# Fitting a nanobody to an acidic protein surface

How does a binder grip a surface crowded with carboxylates, each of which gives up its water at a cost? This site on a thiamine-binding protein domain-containing protein from Bifidobacterium poses that problem. Its aspartates and glutamates lie among a few positive charges and small nonpolar patches.

Target sequence: MNESKQINRNAVRQEVPTDPETGKPYINTVAAVAIAPSGVGAELSEYVSQAVAVIRDSGLPNETNAMFTNIEGDLDDVLRVVRDATMKLAEQGYRTGVTLKLDIRPGFSGQLTEKSKLVDELLAE

Starting nanobody: QLQLVESGGGLVQAGGSMRLSCAASRNVYYVVVGWHRQAPGKQRELVAKIYYTDIDYADSVKGRFTISRDNTKNTVYLQMNSLKVEDTAVYYCAAYKSINLKYYWGQGTQVTVSS

Backbone model:
């Protein structure tokens, strides 16, 4: 059985660029973020908008859909934006729930739009 | 599109002080912002940069220049004290966005230090 000669199944990894200004690896990260206080009832949208505004006003690429606000950037920057958005509610004394999904793709950029564009192109055939 | 506008340059005597401002069209807290300068016939060089709480200075300006920012105004400052004739240059504000590998530059402001 010759399967051992064909075992290098993960030959693809990406070069990790170094950010020339910080000296740190640039780690491209797309995050889907939902931030809301617990126990506020019908006023939920007012409080959610405060946290979303931090993400929307971060200067990083972002978009908001029915369930999440998405953001893209270096892992450290994305996590800091999420932290700052969370603090917007938590420092006012609210119990705060955060749902966070990260898709970390070293060596890539522009992922907020590229995945959607590819799917649109494939579905248009 | 991120836009940067410098102001505050001009003529000053050696030993004097001057403050430059860089107004950004949007939030620049999550990117590296720096002041660079270019003297006639020389290459543009970094003077100071700020990223969150991390601040770096060129050796030639340490102790004399201070970079700071006001996030409520999207503005980055360069306070220049104890100015020397060799500080004469056009000073540029720059922001680096690593996601698209791109520098965004202002138009520059002239600083002239007379002896």
């Amino acid at each position: 059985m010759n399967e051992s000669k064909q075992i290098n199944r993960n030959a693809v990894r990406q070069e990790v660029p170094t950010d020339p200004e910080t000296g740190k690896p640039y780690i491209n990260t797309v995050a889907a973020v939902a931030i809301a206080p617990s126990g506020v009832g019908a006023e939920l949208s007012e409080y959610v908008s405060q946290a979303v505004a931090v993400i929307r006003d971060s200067g990083l690429p972002n978009e908001t859909n029915a369930m999440f606000t998405n953001i893209e950037g270096d892992l450290d920057d994305v996590l800091r934006v999420v932290r700052d958005a969370t603090m917007k509610l938590a420092e006012q004394g609210y119990r705060t729930g955060v749902t966070l999904k990260l898709d970390i793709r070293p060596g890539f950029s522009g992922q907020l739009t590229e995945k959607s564009k590819l799917v649109d192109e494939l579905l248009a055939e | 599109q991120l836009q940067l506008v410098e102001s505050g340059g001009g003529l000053v005597q050696a030993g004097g002080s001057m403050r430059l401002s860089c107004a950004a069209s949007r939030n620049v807290y999550y990117v590296v912002v720096g002041w660079h300068r270019q003297a006639p016939g020389k290459q543009r060089e970094l003077v100071a940069k700020i990223y969150y709480t991390d601040i770096d200075y060129a050796d030639s300006v340490k102790g004399r220049f201070t970079i700071s920012r006001d996030n409520t105004k999207n503005t980055v400052y360069l306070q220049m004290n104890s100015l020397k004739v060799e500080d004469t240059a056009v000073y540029y504000c720059a922001a680096y966005k690593s996601i698209n590998l791109k520098y965004y530059w202002g138009q520059g402001t002239q600083v002239t230090v007379s002896s």

All structures here are computed, and every statement about binding is a prediction from a modelled interface, not a measurement. Numbering is sequential along each chain, and residues belong to the nanobody unless marked as the target's. Each design makes replacements in the baseline, the best design so far, and is compared with it.

## Design 1: p.Lys49Tyr + p.Tyr52Trp + p.Tyr103Asp

Lys49 in CDR2 forms a salt bridge with target Glu21, to which Tyr103 in CDR3 hydrogen-bonds. Tyr52 in CDR2 hydrogen-bonds to target Asp77 and rests against target Arg80. What follows from replacing all three?

Prediction: Binding is expected to be far weaker, and no reliable pose emerges. Removing a positive charge and adding a negative one near target Glu21 may contribute.

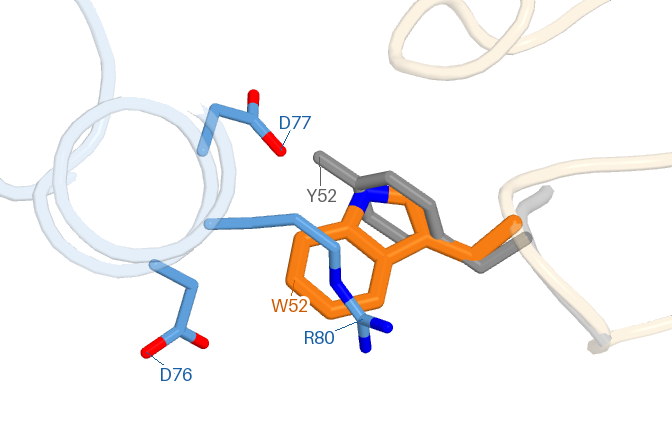
Close-up of p.Tyr52Trp, laid onto the baseline pose, with the old side chain gray, the new one orange and target Asp76, Asp77 and Arg80 blue. Each close-up shows one of several predicted models, with close polar atoms joined by dashes; the text follows the consensus of the predictions, so the two can differ.

## Design 2: p.Tyr30Ala + p.Ser98Phe + p.Ile99Val

Tyr30 in CDR1 lies against target Ser58, Arg80 and Val81 and hydrogen-bonds to target Asp84. In CDR3, Ser98 touches target Tyr26, and Ile99 touches target Tyr26, Pro61 and Glu72. How does resizing them affect the interface?

Prediction: The modelled interface deteriorates sharply, leaving no trustworthy contacts to inspect. Losing the broad Tyr30 ring is one plausible cause.

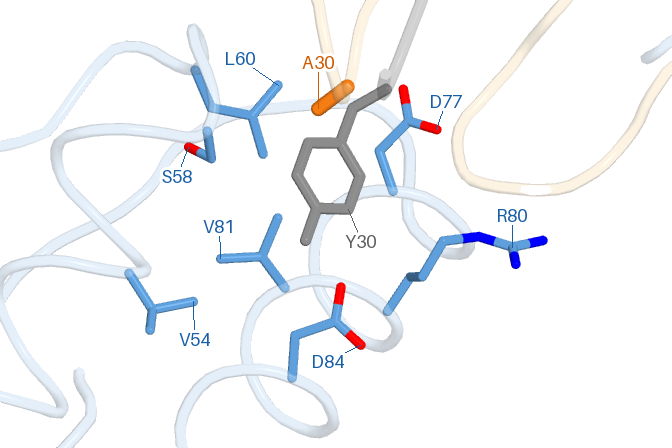
The p.Tyr30Ala replacement beside target Ser58, Arg80, Val81 and Asp84.

## Design 3: p.Thr53Glu + p.Leu101Met

Neither Thr53 in CDR2 nor Leu101 in CDR3 consistently touches the target. Does replacing them matter?

Prediction: The modelled interface improves, and this becomes the baseline. Glu53 forms a salt bridge with target Arg80, while Met101 finds no lasting partner. Tyr29 gains a hydrogen bond to target Arg80, and Tyr96 trades contact with target Pro20 for a hydrogen bond to target Asp19. The charge pair is a plausible explanation, though neither replacement is tested alone.

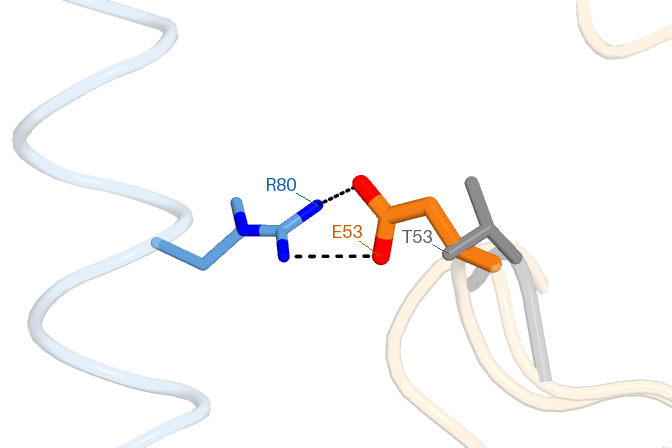
The p.Thr53Glu replacement with target Arg80.

## Design 4: p.Ser98Lys

Ser98 touches only target Tyr26. What does a long, positive side chain do here?

Prediction: Predicted binding is stronger, and Lys98 is kept. It lies along target Asp19, Tyr26 and Asp74 and forms salt bridges with target Asp74 and Asp77. Lysine probably supplies both the reach and the charge this acidic patch needs.

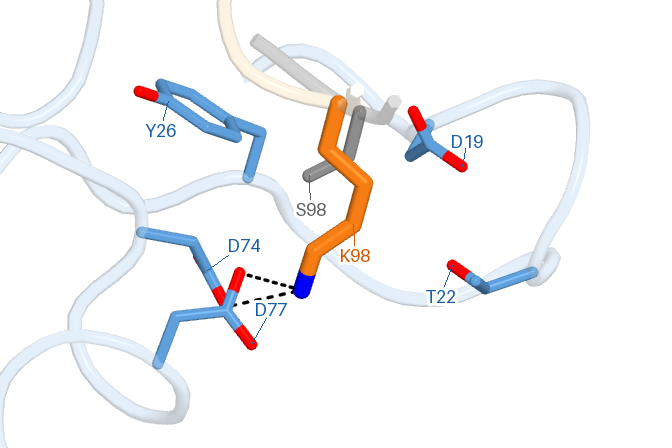
The p.Ser98Lys replacement among target Asp19, Tyr26, Asp74 and Asp77.

## Design 5: p.Tyr52Gly + p.Lys98Arg + p.Tyr103Phe

Tyr52 contacts target Asp77 and Arg80, Lys98 pairs with target Asp74 and Asp77, and Tyr103 hydrogen-bonds to target Glu21. How does one truncation with two conservative replacements fare?

Prediction: The calculation strongly disfavors it. Gly52 loses contact, and the Glu53 salt bridge disappears. Arg98 pairs with target Asp19 and Asp74, leaving target Asp77, while Phe103 keeps only its packing. Weakened contacts around target Asp77 and Arg80 may explain the decline.

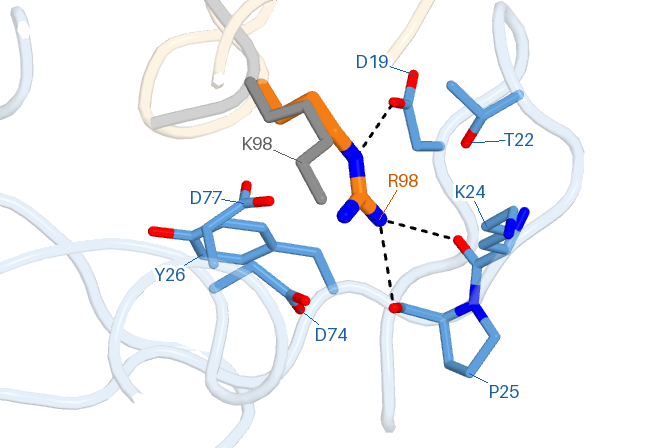
The p.Lys98Arg replacement near target Asp19, Lys24, Pro25, Asp74 and Asp77.

## Design 6: p.Tyr52Asp + p.Tyr96His

Tyr52 hydrogen-bonds to target Asp77. Tyr96 in CDR3 hydrogen-bonds to target Asp19 and lies against target Asp19 and Glu21. What do smaller polar residues offer?

Prediction: The modelled interaction gets much weaker, and the nanobody cannot be placed with confidence. Asp52 might repel target Asp77, but its effect is not separated from that of His96.

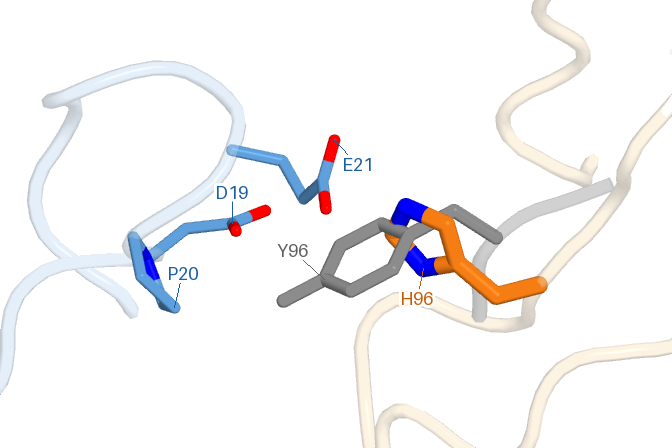
The p.Tyr96His replacement beside target Asp19, Pro20 and Glu21.

## Design 7: p.Val28Ile

Val28 in CDR1 makes no persistent target contact. What does an extra carbon change?

Prediction: Predicted binding is essentially unchanged, and Val28 stays. Ile28 also lacks a partner, which probably explains the indifference.

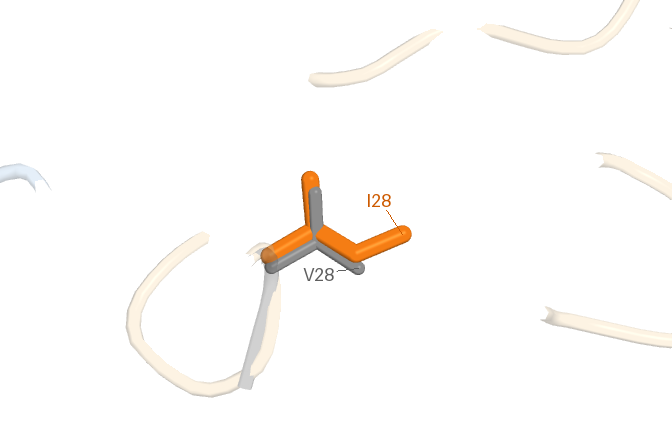
The p.Val28Ile replacement, with no target residue near enough to draw.

## Design 8: p.Tyr29Phe + p.Val32Leu + p.Tyr96Ile

In CDR1, Tyr29 hydrogen-bonds to target Arg80 and Val32 touches target Glu21. Tyr96 contacts target Asp19 and Glu21. How does a more hydrophobic set perform?

Prediction: It is expected to hurt greatly. Phe29 rests on target Arg80 without a hydrogen bond, Leu32 and Ile96 only graze the loop around target Glu21, and Lys49 loses its salt bridge. Together the replacements seem to loosen the hold on that loop.

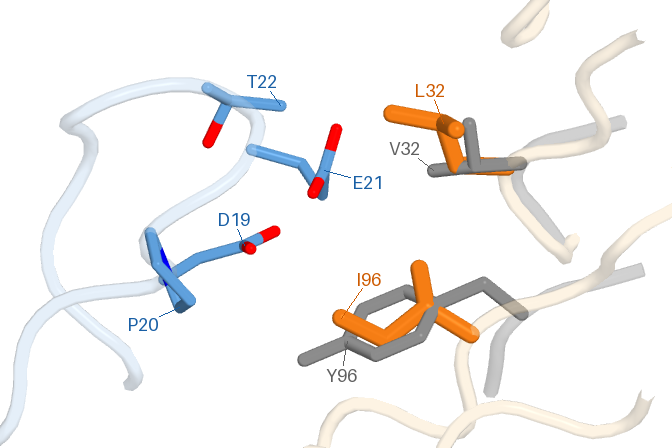
The p.Tyr96Ile + p.Val32Leu replacements with target Asp19, Pro20, Glu21 and Thr22.

## Design 9: p.Tyr51Arg + p.Lys98Leu

Tyr51 in CDR2 touches target Thr22 and hydrogen-bonds to target Asp77, while Lys98 pairs with target Asp74 and Asp77. What if the positive charge moves to position 51?

Prediction: The modelled interface deteriorates severely. Arg51 takes over the salt bridges but sits near the like charge of target Lys24. Leu98 preserves the packing, while Val32, Lys49 and Tyr96 lose contacts with target Glu21. Where the charge sits appears to matter.

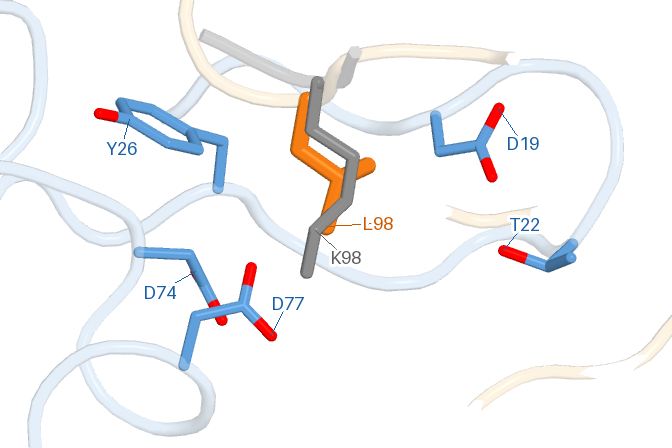
The p.Lys98Leu replacement among target Asp19, Tyr26, Asp74 and Asp77.

## Design 10: p.Tyr103Phe

Tyr103 both touches and hydrogen-bonds to target Glu21. What is its hydroxyl worth?

Prediction: The modelled interaction stays about the same, and Tyr103 remains. Phe103 keeps the ring contact, though Val32 slips off target Glu21. The hydrogen bond seems dispensable, which points to the other replacements as the trouble in design 5.

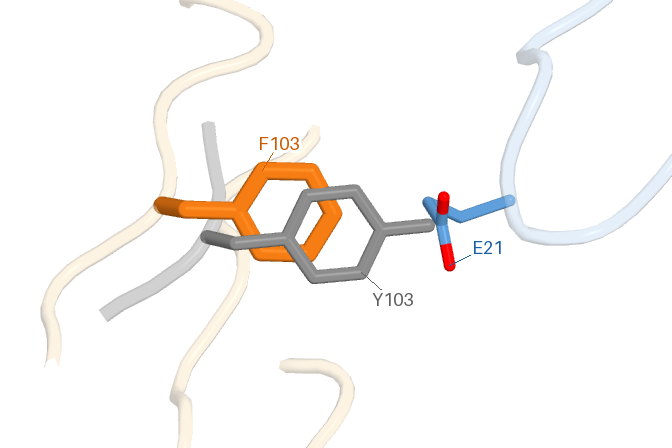
The p.Tyr103Phe replacement beside target Glu21.

## Design 11: p.Lys49Arg + p.Tyr51Met + p.Tyr96His

Lys49 engages both the backbone and the carboxylate of target Glu21. Tyr51 contacts target Thr22 and Asp77, and Tyr96 contacts target Asp19 and Glu21. How do these substitutes compare?

Prediction: Predicted binding is far weaker. Arg49 keeps the salt bridge without the backbone hydrogen bond, Met51 merely brushes target Asp77, and His96 retains tyrosine's contacts. The losses suggest positions 49 and 51, without isolating either.

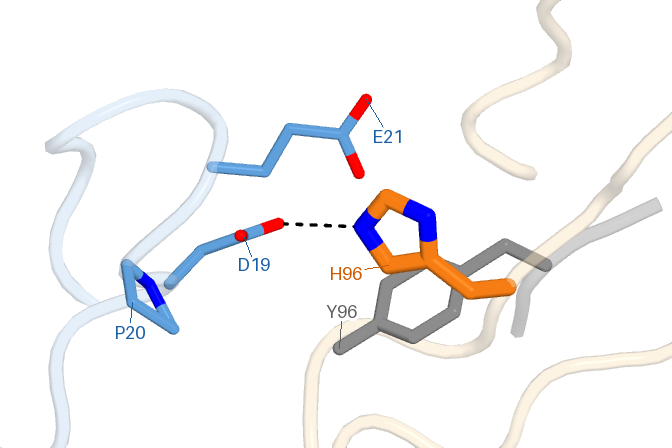
The p.Tyr96His replacement with target Asp19, Pro20 and Glu21.

## Design 12: p.Tyr30Lys + p.Lys98Trp

Tyr30 lies against the target's helices and hydrogen-bonds to target Asp84, while Lys98 pairs with target Asp74 and Asp77. What happens when ring becomes charge and charge becomes ring?

Prediction: This pair is heavily disfavored by the calculation, with no dependable pose. Lost helix packing and lost salt bridges are both plausible causes.

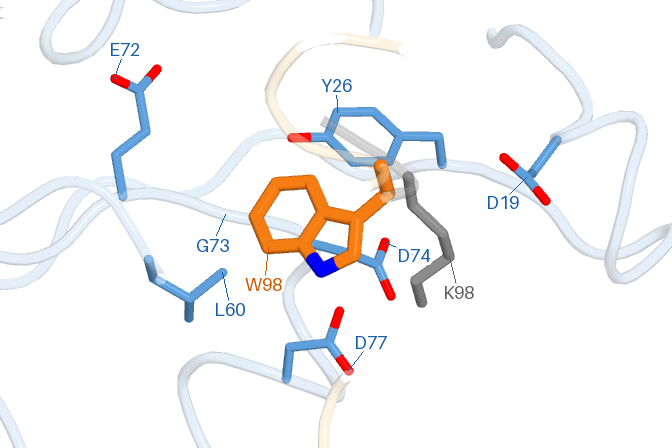
The p.Lys98Trp replacement, laid onto the baseline pose, near target Asp19, Tyr26, Asp74 and Asp77.

## Design 13: p.Tyr52Gly

Tyr52 spans target Asp77 and Arg80. What does removing this side chain alone do?

Prediction: The modelled interaction gets much weaker. Gly52 hardly reaches target Arg80, which also loses its hydrogen bond with Tyr29 and its salt bridge with Glu53. The ring may hold the arginine in place for these neighbors.

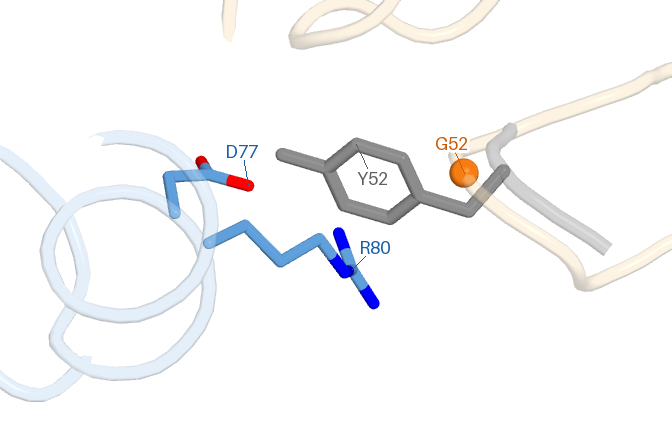
The p.Tyr52Gly replacement with target Asp77 and Arg80.

## Design 14: p.Val31Met + p.Lys97Gln + p.Ile99Trp

Val31 in CDR1 has no regular partner, Lys97 in CDR3 grazes target Gly59, and Ile99 touches target Tyr26, Pro61 and Glu72. How does this combination fare?

Prediction: It is favored by the calculation and becomes the baseline. Gln97 and Trp99 both hydrogen-bond to the backbone of target Gly59, and Trp99 lies against target Leu60 and Pro61. Met31 stays unengaged, while Tyr29 gains packing against target Arg80. A closer fit to the target's Gly59 loop probably contributes, though no single replacement can be credited.

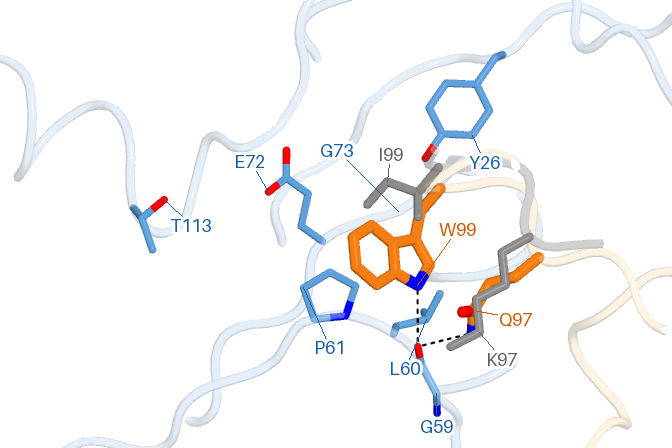
The p.Ile99Trp + p.Lys97Gln replacements near target Tyr26, Gly59, Leu60 and Pro61.

## Design 15: p.Tyr30Asn + p.Tyr52Ala + p.Tyr96Trp

Tyr30 and Tyr52 both rest against target Arg80, and Tyr96 contacts target Asp19 and Glu21. What if the first two shrink and the third grows?

Prediction: The modelled interface deteriorates. Asn30 hydrogen-bonds to target Ser58 and Arg80, and Trp96 keeps the bond to target Asp19. Ala52, however, scarcely meets target Arg80, and Tyr29 and Glu53 lose their bonds to it. The resemblance to design 13 suggests a shared cause.

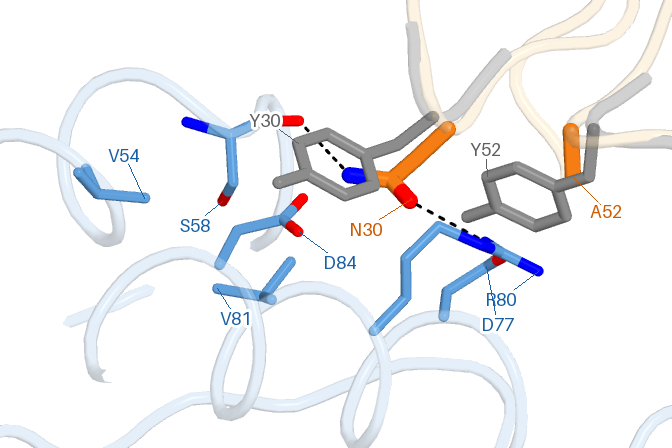
The p.Tyr30Asn + p.Tyr52Ala replacements with target Ser58, Asp77, Arg80 and Asp84.

## Design 16: p.Tyr52Gly + p.Trp99Val

Tyr52 contacts target Asp77 and Arg80, and Trp99 contacts target Gly59, Leu60 and Pro61. What comes of removing both aromatics?

Prediction: Predicted binding is weaker. With Gly52, the bonds around target Arg80 break again. Val99 touches target Pro61, Glu72 and Gly73 but lacks the backbone hydrogen bond. Position 52 could account for the decline, so valine's share is uncertain.

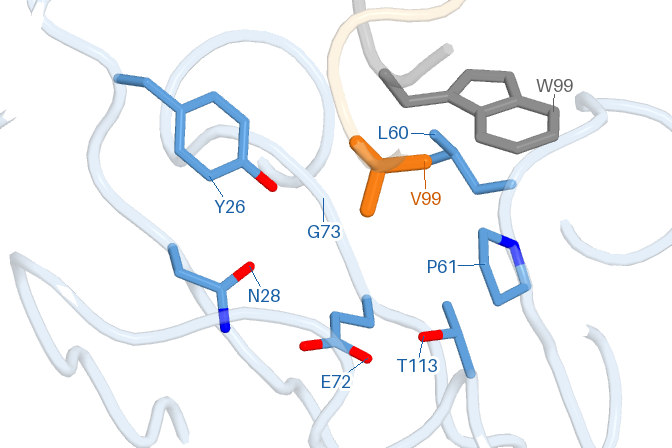
The p.Trp99Val replacement near target Leu60, Pro61, Glu72 and Gly73.

## Design 17: p.Tyr52Lys

Tyr52 hydrogen-bonds to target Asp77 while leaning on target Arg80. How does a positive charge compare?

Prediction: The replacement is expected to hurt. Lys52 forms a salt bridge with target Asp77 but gives up the packing against target Arg80. Tyr30 loses its bond to target Asp84, and Asp54 loses a salt bridge with target Lys24. The new charge pair apparently cannot make up for the ring.

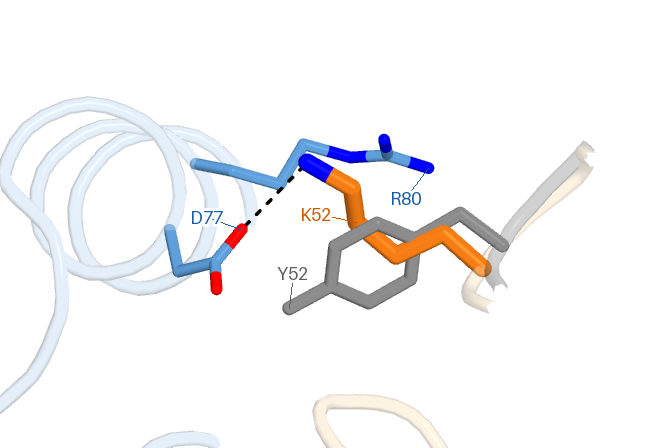
The p.Tyr52Lys replacement, with the baseline laid onto the new pose, beside target Asp77 and Arg80.

## Design 18: p.Lys98Ser + p.Trp99Ile

Lys98 pairs with target Asp74 and Asp77, and Trp99 hydrogen-bonds to target Gly59. What does restoring the starting residues do?

Prediction: The modelled interaction gets weaker. Ser98 touches only target Tyr26, and Ile99 meets target Tyr26, Pro61, Glu72 and Gly73 without a hydrogen bond. Design 4 suggests that the missing salt bridges contribute.

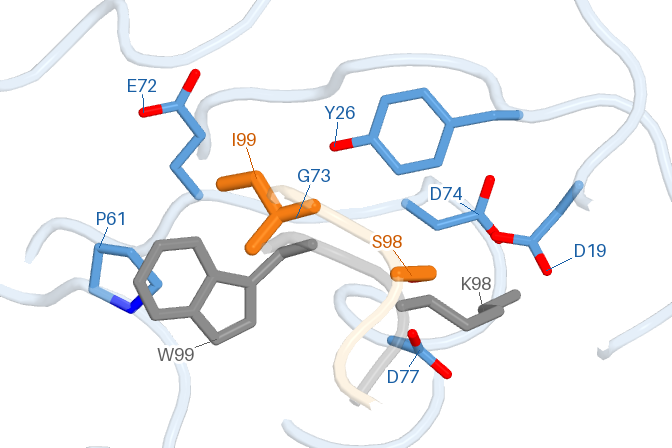
The p.Trp99Ile + p.Lys98Ser replacements among target Tyr26, Pro61, Asp74 and Asp77.

## What this target wants from a binder

Design 14 is the best overall, with a confidently modelled interface and far stronger predicted binding than the starting nanobody. It carries p.Val31Met + p.Thr53Glu + p.Lys97Gln + p.Ser98Lys + p.Ile99Trp + p.Leu101Met.

Final sequence: QLQLVESGGGLVQAGGSMRLSCAASRNVYYMVVGWHRQAPGKQRELVAKIYYEDIDYADSVKGRFTISRDNTKNTVYLQMNSLKVEDTAVYYCAAYQKWNMKYYWGQGTQVTVSS

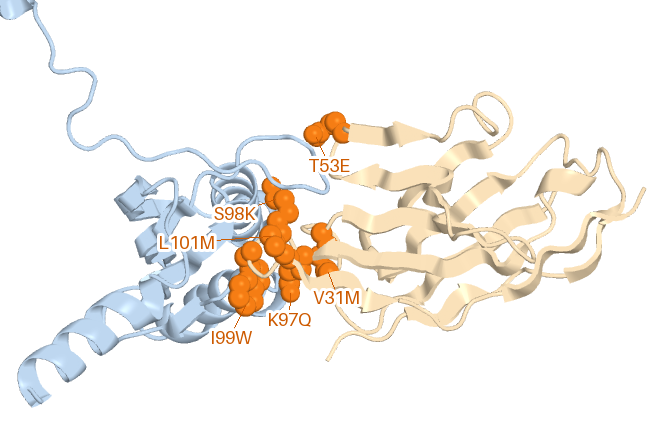
The whole final complex, with the target pale blue, the nanobody pale orange and the side chains that differ from the start as orange spheres.

The predictions favor well-placed charges surrounded by tyrosines. Lys98, reaching target Asp74 and Asp77, has direct support from a single replacement, as does Tyr52, spanning target Asp77 and Arg80.

Evidence for the rest comes from combined replacements. The favored design has Tyr30 against the target's helices and Tyr29 and Glu53 at target Arg80. Lys49, Tyr51 and Tyr96 hold the loop from target Asp19 to Thr22, while Gln97 and Trp99 offer hydrogen bonds to the backbone of target Gly59.

Conservative replacements at positions 28 and 103 make little computed difference. The predictions argue against small or charged residues at position 52, and against combinations that strip the charge from position 49 or 98 or the ring from position 30, 51 or 96.